# A minibinder against Trichomonas vaginalis profilin

Our starting design is a 91-residue minibinder that lays a helix across the strands of profilin from Trichomonas vaginalis, with its own strands and loops touching down on either side.

The target sequence: MSAPTIETVKQSNPDWQNFVLFTEDGTNLLSTTEVKPEEITTWLGLFKDFDETIKAGLTYDGVHYHVHRFYDGLLYGRADPNIKKTNGFCLIKSQRSAEKKPIVLLFTFDLPATTARLVPAANKYLESVKEQFQ

The starting binder: METTIKLNQEGIEITAIAELIKKEGSKETYKATIKANGKEFKAQVDLDKEEQSMSVYLLSEDGKKYDRKSLGSSKYEELFHAYDVAEELMQ

Computed backbone of the complex, before any changes:
């Protein structure tokens, strides 16, 4: 089975606005937007400390998001309410087989899609495809 | 009008009773009583269903609104439960 493409990821996840798949060592695997290496480094740092992450939030594609939930390998939240379609984000890190670095998924979504529906679905999707990437 | 909401977010049961207190076109304001993790608290939810935007506040007992900028971090969990409720009201 070949690795997913942007198109197949979108077909499986039609409610995602944009997404980035990357490794814990900073390699961009697949993305719907341009992503700078320093952005990946910053996002990887968000898993370390609750207080620092809540204060910092997440910036992606020119949008700043407040972090609402901080779990081991899972963050999510929503953008500033001044933005039309108060967008949501989710950042998931998942371990892979021993020869592969952990994989990380960042995705965004618009209302009316809900965090309660999309986050569990995204985790299940990531688990199903994570070994197909290098 | 009252809306009952029941949802599960990452293993946390969240229930709410939300009352629509104002509607001007696509703009709706709700006051909600929310129960999660053995706590009960009140929130205000301001929605715009055409713009698909929301503003969410915790309410003190005297009705003052508090958001992320005005709350101590010990209240962030409650505020974020209220955001989960707000997403359901946007439906």
């Amino acid at each position: 089975m070949s690795a997913p493409t942007i198109e197949t990821v979108k077909q499986s996840n039609p409610d995602w606005q944009n997404f980035v798949l990357f490794t814990e060592d900073g390699t961009n695997l697949l993305s719907t937007t341009e992503v700078k290496p320093e952005e990946i480094t910053t996002w990887l740092g968000l898993f370390k400390d609750f207080d620092e992450t809540i204060k910092a939030g997440l910036t992606y594609d020119g949008v700043h998001y407040h972090v609402h939930r901080f779990y081991d390998g899972l963050l999510y939240g929503r953008a500033d309410p001044n933005i039309k379609k108060t967008n949501g984000f989710c950042l998931i890190k998942s371990q892979r087989s021993a020869e592969k670095k952990p994989i990380v998924l960042l995705f965004t979504f618009d209302l009316p899609a809900t965090t309660a529906r999309l986050v569990p679905a995204a985790n299940k999707y990531l688990e199903s495809v994570k070994e197909q990437f290098q | 009008m009252e809306t009952t909401i029941k949802l599960n977010q990452e293993g946390i049961e969240i229930t709410a009773i939300a009352e629509l207190i104002k509607k001007e076109g696509s703009k709706e304001t709700y006051k909600a009583t929310i129960k999660a993790n053995g706590k009960e608290f009140k929130a205000q939810v301001d929605l715009d269903k055409e713009e698909q935007s929301m503003s969410v506040y915790l309410l003190s007992e005297d009705g003052k609104k508090y958001d992320r900028k005005s709350l101590g971090s010990s209240k962030y969990e409650e505020l974020f439960h209220a955001y989960d409720v707000a997403e359901e009201l946007m439906q």

Along the binder's helix, F80 and Y83 rest on the target's H68, E77 and D84 pair with its R69, and E87 pairs with its R78. To one side, the binder's Q9 and E10 meet a patch around the target's Y71 and Y76. To the other, the binder's Q52 and M54 run alongside the target's K85 and T86.

Every structure and binding change here is a computational prediction, not an observation. Each candidate is made from the incumbent, the best design so far, and its replacements are kept only if it takes over. Replacement positions always refer to the binder.

## The helix end and the flanking contacts

Following Q to L at position 91, the target is predicted to be bound far worse than by the incumbent. The glutamine hydrogen bonds to the backbone of the target's P112, and with leucine no reliable pose emerges. A polar residue may suit this chain end, though that bond hardly explains so large a loss.

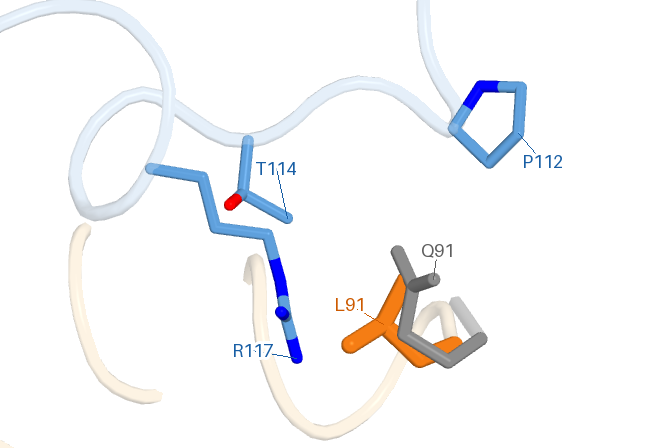
Q to L at position 91 near the target's P112, T114 and R117, with the old side chain gray, the new one orange and the target's residues blue. In every panel, a dashed line is a polar contact in that particular model; some don't hold up in repeat predictions, and the text doesn't count them.

What is modeled next is Q to R at position 52 with E to L at position 87, and it appears to impair binding severely. The complex becomes uncertain. Leucine cannot reproduce the glutamate's salt bridge to the target's R78 or its hydrogen bonds to T115, while arginine brings positive charge near the target's K85. Either could be responsible.

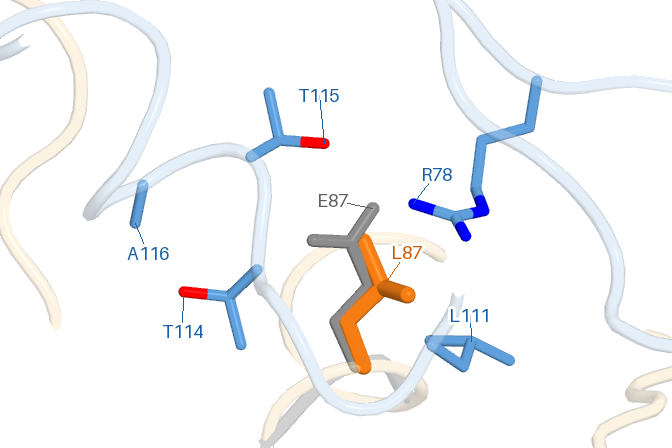
E to L at position 87, laid onto the earlier design's pose, with the target's R78, T114 and T115.

What E to R at position 10 and Q to E at position 52 do to predicted binding is weaken it greatly. The original residues lie against the target's Y71 and L74, and its K85 and L111, respectively. With both charges altered and no dependable pose, I cannot separate their effects.

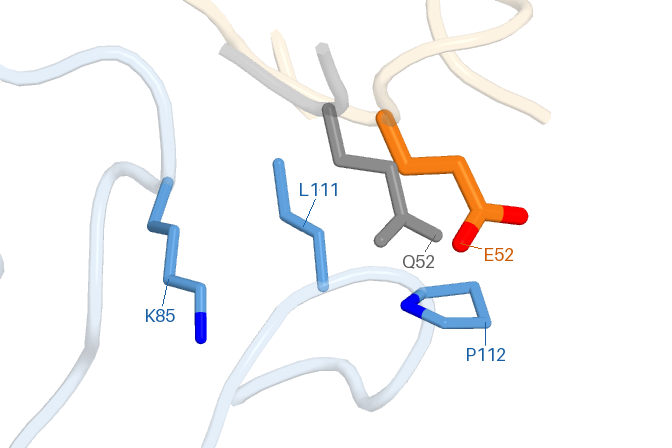
Q to E at position 52, with the target's K85, L111 and P112.

My guess, from the prediction, is that E to L at position 10 leaves binding about unchanged. Leucine leans on the target's Y71 and L74 just as glutamate does, which suggests that this contact needs no negative charge. The incumbent stays.

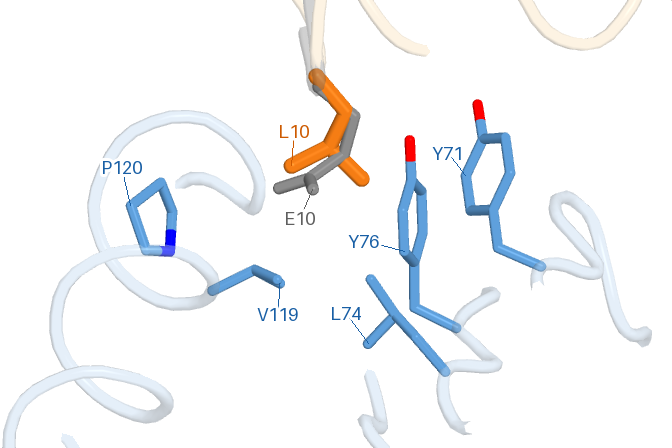
E to L at position 10, with the target's Y71, L74 and Y76.

Predicted binding, given Y to F at position 83 and E to Q at position 87, drops sharply. No convincing pose remains. These modest changes remove a hydroxyl from the ring on the target's H68 and a charge from the partner of its R78. I suspect the salt bridge, but neither change is tested alone.

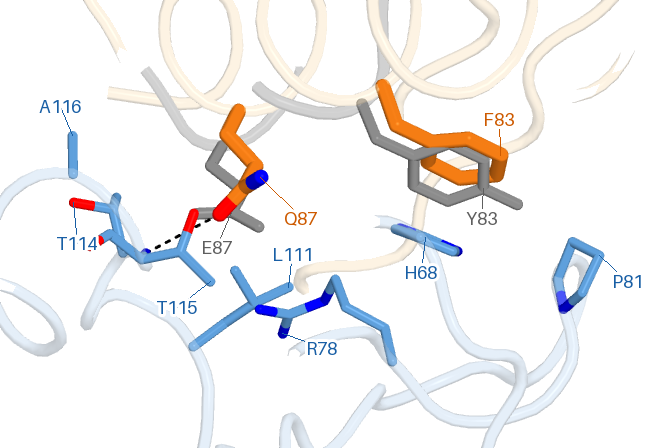
Y to F at position 83 and E to Q at position 87, with the target's H68, R78 and T115.

Following E to S at position 88, the target is expected to be bound worse than by the incumbent. Glutamate only grazes the target's T114, and serine makes no lasting contact. Elsewhere, the binder's Q9 shifts a hydrogen bond from the target's A116 to T115. The cost may be indirect, since serine favors helices less than glutamate does.

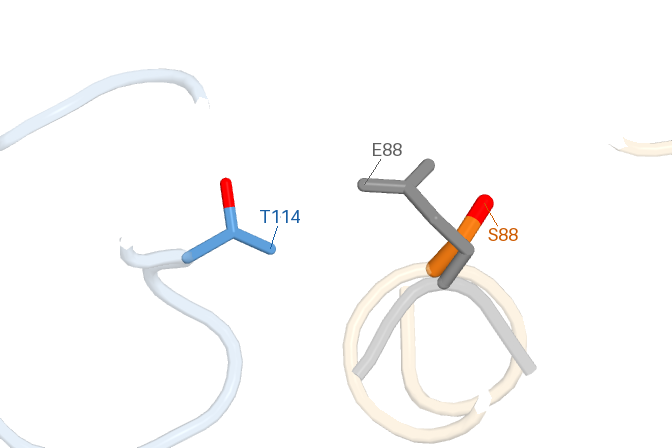
E to S at position 88, with the target's T114.

Here we model Q to K at position 52 with R to F at position 68, and the pair appears to impair binding. Lysine keeps contact with the target's L111, but the backbone pairing moves from K85 to T86. Phenylalanine still touches the target's H66, yet lacks arginine's hydrogen bonds to that residue and to the I54 backbone, a plausible source of the loss.

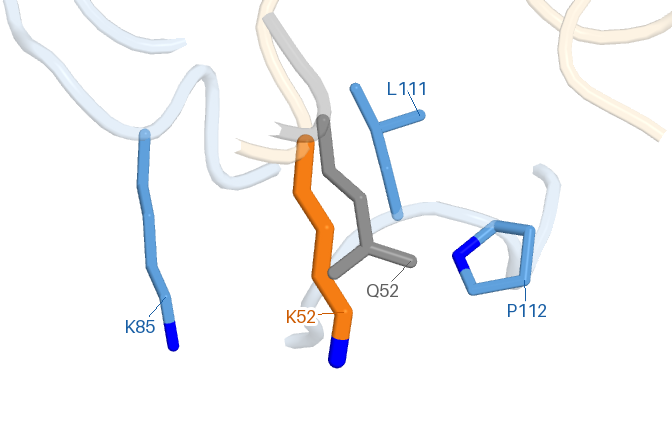
Q to K at position 52, with the target's K85, L111 and P112.

## The middle of the helix

What Y to W at position 83 and D to M at position 84 do to modeled binding is weaken it. Tryptophan hydrogen bonds to the target's H68 and reaches on to R78 and T86. Methionine touches the target's T115 but gives up aspartate's salt bridge to R69, which may outweigh the added packing.

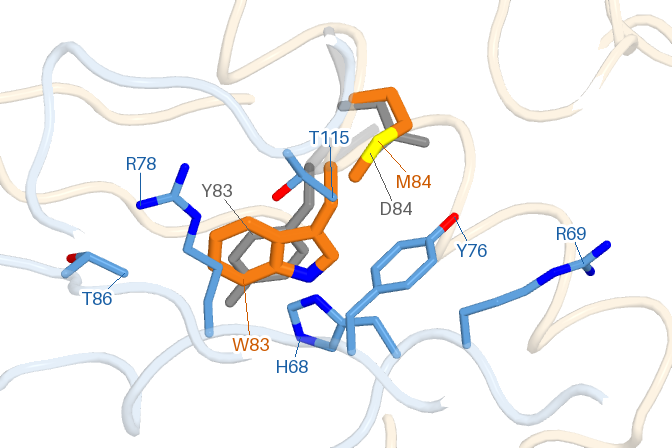
Y to W at position 83 and D to M at position 84, with the target's H68, R69, R78, T86 and T115.

Going by the prediction, Y to W at position 83 alone strengthens binding. Tyrosine covers only the target's H68, whereas the larger indole also reaches R78, P81 and T86, probably filling spare room. This points to the methionine as the previous candidate's liability. W83 joins the new incumbent.

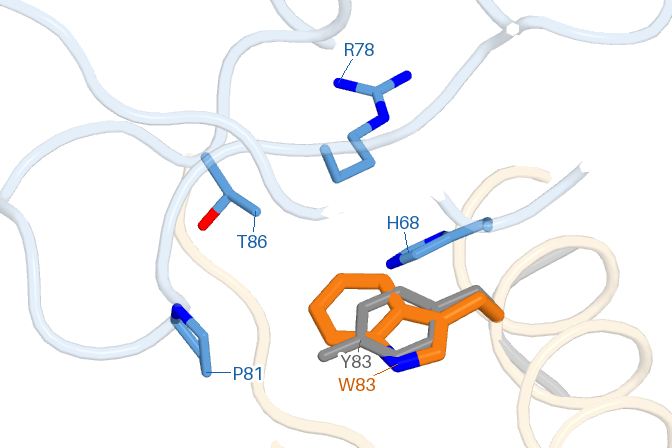
Y to W at position 83, with the target's H68, R78, P81 and T86.

Computed binding, given E to S at position 10 and E to M at position 87, falls steeply. Again the binder finds no clear placement. Serine offers the target's Y71 and L74 little surface, and methionine cannot pair with its R78. Every candidate lacking E87 has lost its pose, though always with another replacement present.

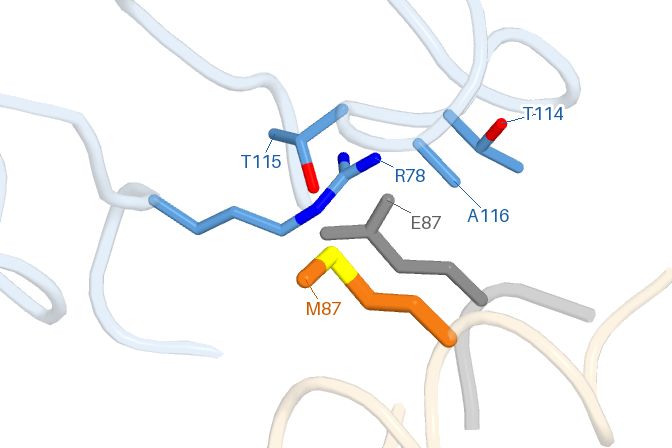
E to M at position 87, with the target's R78, T114, T115 and A116.

## The edges of the interface

Following Q to M at position 9 and E to Q at position 10, the target is predicted to be bound better than by the incumbent. Methionine drops the hydrogen bonds to the target's Y76 and A116 but still lies against Y76, T115 and A116. Glutamine stays on the target's Y71 and L74. This fairly nonpolar patch may prefer less polar partners, though the credit belongs to the pair. Both carry forward.

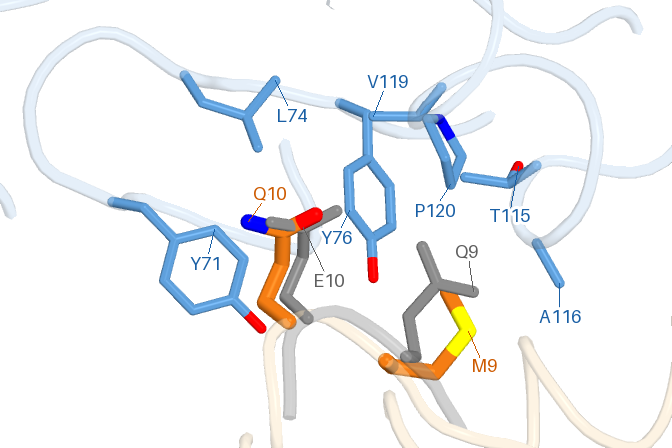
Q to M at position 9 and E to Q at position 10, with the target's Y71, L74, Y76, T115 and A116.

What is modeled now is E to D at position 77 with M to Y at position 90, and it appears to enhance binding. In the incumbent, E77 only brushes the target's R69, while aspartate forms a salt bridge. Tyrosine takes over methionine's place on the target's L111 and P112, where a flat ring may fit well. The binder's Q91 trades its bond to P112 for contact with T114. This candidate becomes the incumbent.

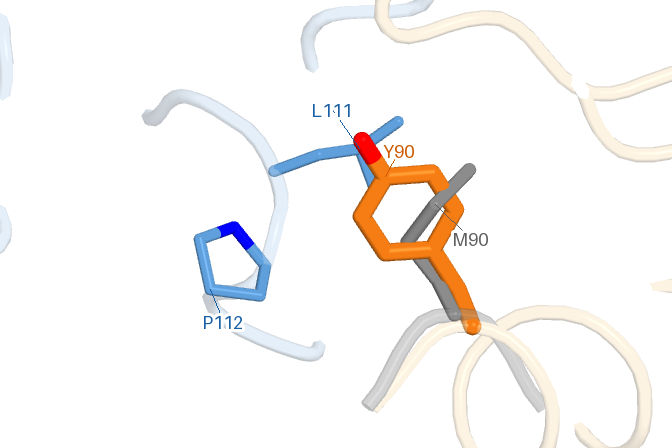
M to Y at position 90, with the target's L111 and P112.

What M to E at position 9 and Y to V at position 90 do to predicted binding is weaken it greatly. Glutamate hydrogen bonds to the target's Y76 but abandons T115 and A116. Valine still touches the target's L111 and P112, with a smaller side chain. Lost nonpolar cover at either site could be to blame.

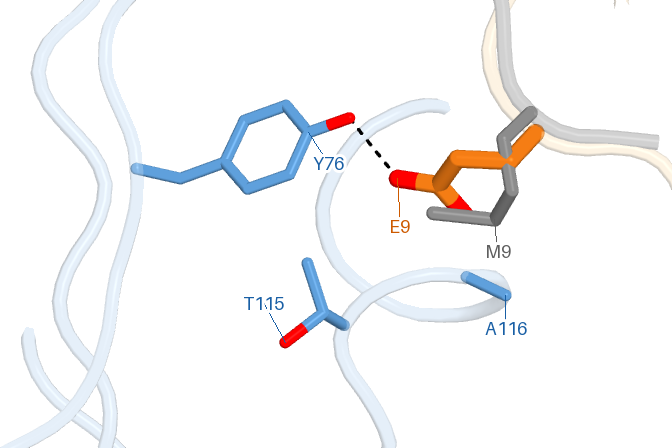
M to E at position 9, with the target's Y76, T115 and A116.

My reading of the prediction is that Q to K at position 52 with S to H at position 55 leaves binding much as it is. Lysine exchanges contacts with the target's K85 and T86 for a salt bridge to D110, and histidine settles on P81, which serine barely reaches. However, the binder's M54 loses the target's R78 and T86. Gains and losses may cancel, and the incumbent stays.

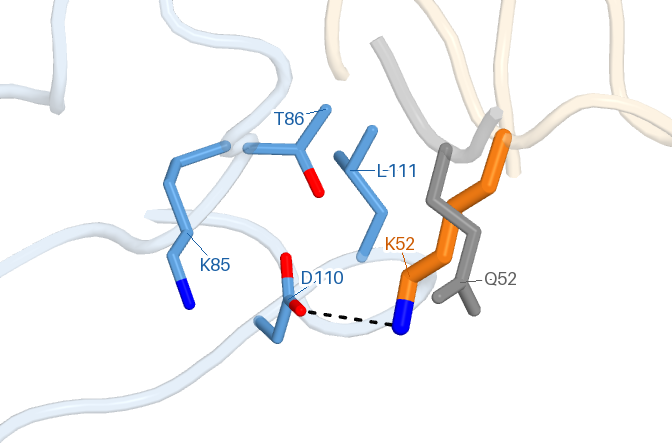
Q to K at position 52, with the target's K85, T86, D110 and L111.

Modeled binding, given M to Q at position 54, drops sharply. Glutamine keeps the backbone bond to the target's T86 and still touches L111, but loses R78. The binder's R68 also loses its backbone hydrogen bonds to the target. I infer that this spot needs methionine's nonpolar character.

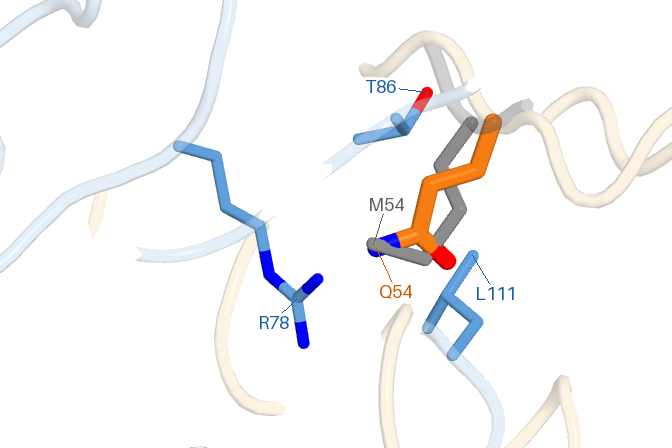
M to Q at position 54, with the target's R78, T86 and L111.

## The helix's aromatic positions and their neighbors

Following Y to Q at position 90, the target is expected to be bound worse than by the incumbent. Glutamine retains the target's L111 but loses P112, consistent with the proline favoring a broader, less polar partner.

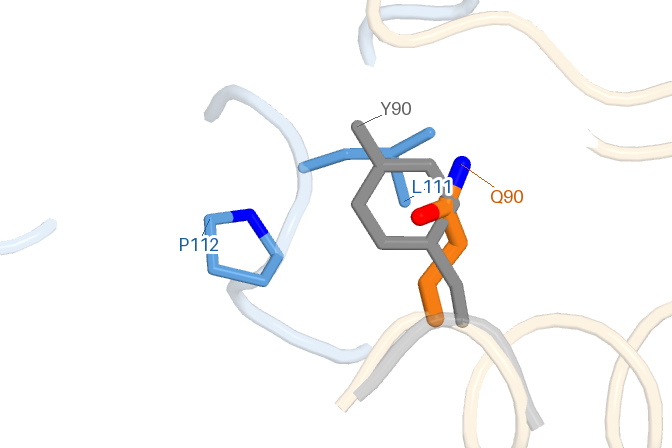
Y to Q at position 90, with the target's L111 and P112.

In this case we model F to Y at position 80, and it appears to leave binding essentially unaffected. Either ring sits on the target's H68 and R69, and the hydroxyl finds no evident partner. We keep phenylalanine.

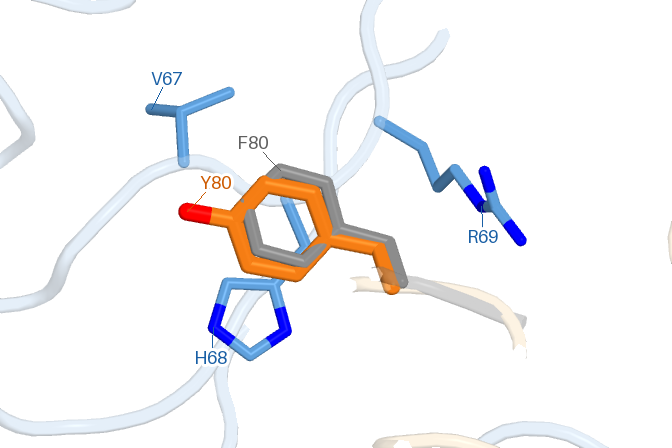
F to Y at position 80, with the target's V67, H68 and R69.

What E to Q at position 88 and Y to W at position 90 do to computed binding is weaken it. Position 88 still only skims the target's T114 and A116, and tryptophan covers L111 and P112 as tyrosine does. The binder's M54 loses the target's R78, but the contacts offer no clear explanation.

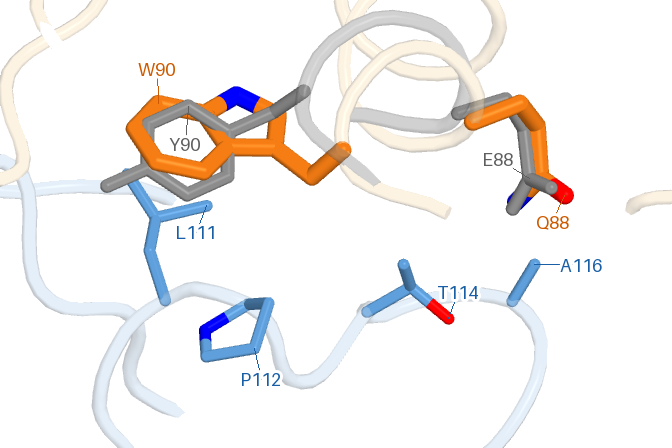
E to Q at position 88 and Y to W at position 90, with the target's L111, P112, T114 and A116.

My guess, on the model's evidence, is that L to D at position 7 with W to F at position 83 weakens binding greatly. Phenylalanine keeps the target's H68 but gives up R78 and T86. Position 7 remains marginal to the interface, yet the binder's M9 slides off the target's T115 and A116. Both the smaller ring and a disturbed first strand may contribute.

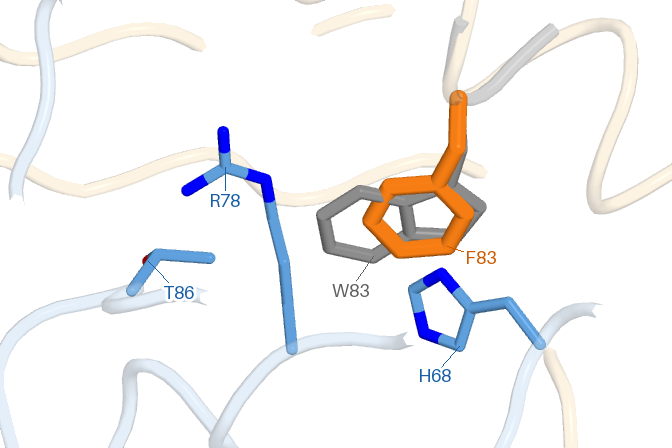
W to F at position 83, with the target's H68, R78 and T86.

## What this target asks of a binder

The best design carries M9, Q10, D77, W83 and Y90. It is predicted to bind far better than the start, with a confidently modeled interface.

Its sequence: METTIKLNMQGIEITAIAELIKKEGSKETYKATIKANGKEFKAQVDLDKEEQSMSVYLLSEDGKKYDRKSLGSSKYDELFHAWDVAEELYQ

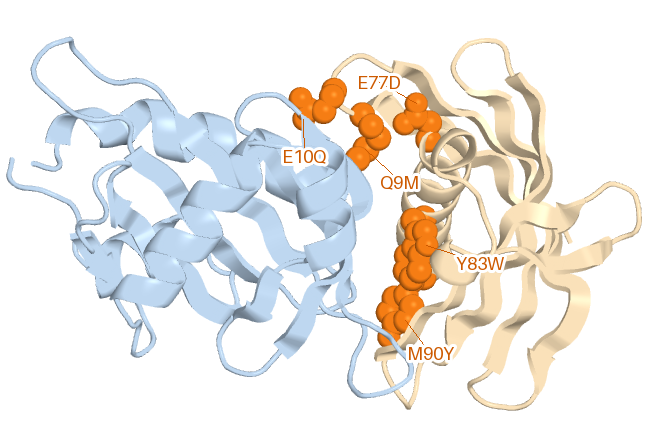
The final complex, with the target pale blue, the binder pale orange and the side chains that differ from the start as orange spheres.

The predictions favor a helix that combines acids with aromatic rings. The binder's D77 and D84 pair with the target's R69, and E87 engages its R78 and T115. Tryptophan at position 83 spans the target's H68, R78 and T86, and is the one gain traced to a single replacement. Position 80 accepts phenylalanine or tyrosine, while tyrosine at 90 suits the target's L111 and P112.

On the flanks, they favor methionine at 54, methionine at 9 together with glutamine at 10, and an arginine at 68 that bonds to the target's backbone. Position 10 also tolerates leucine.

They argue against removing the acids at 84 and 87, shrinking the ring at 83, or putting glutamine at 54 or 90, although the evidence on E87 and the smaller ring comes from paired replacements. Even the periphery deserves care, since serine at 88 and leucine at 91 each lower predicted binding.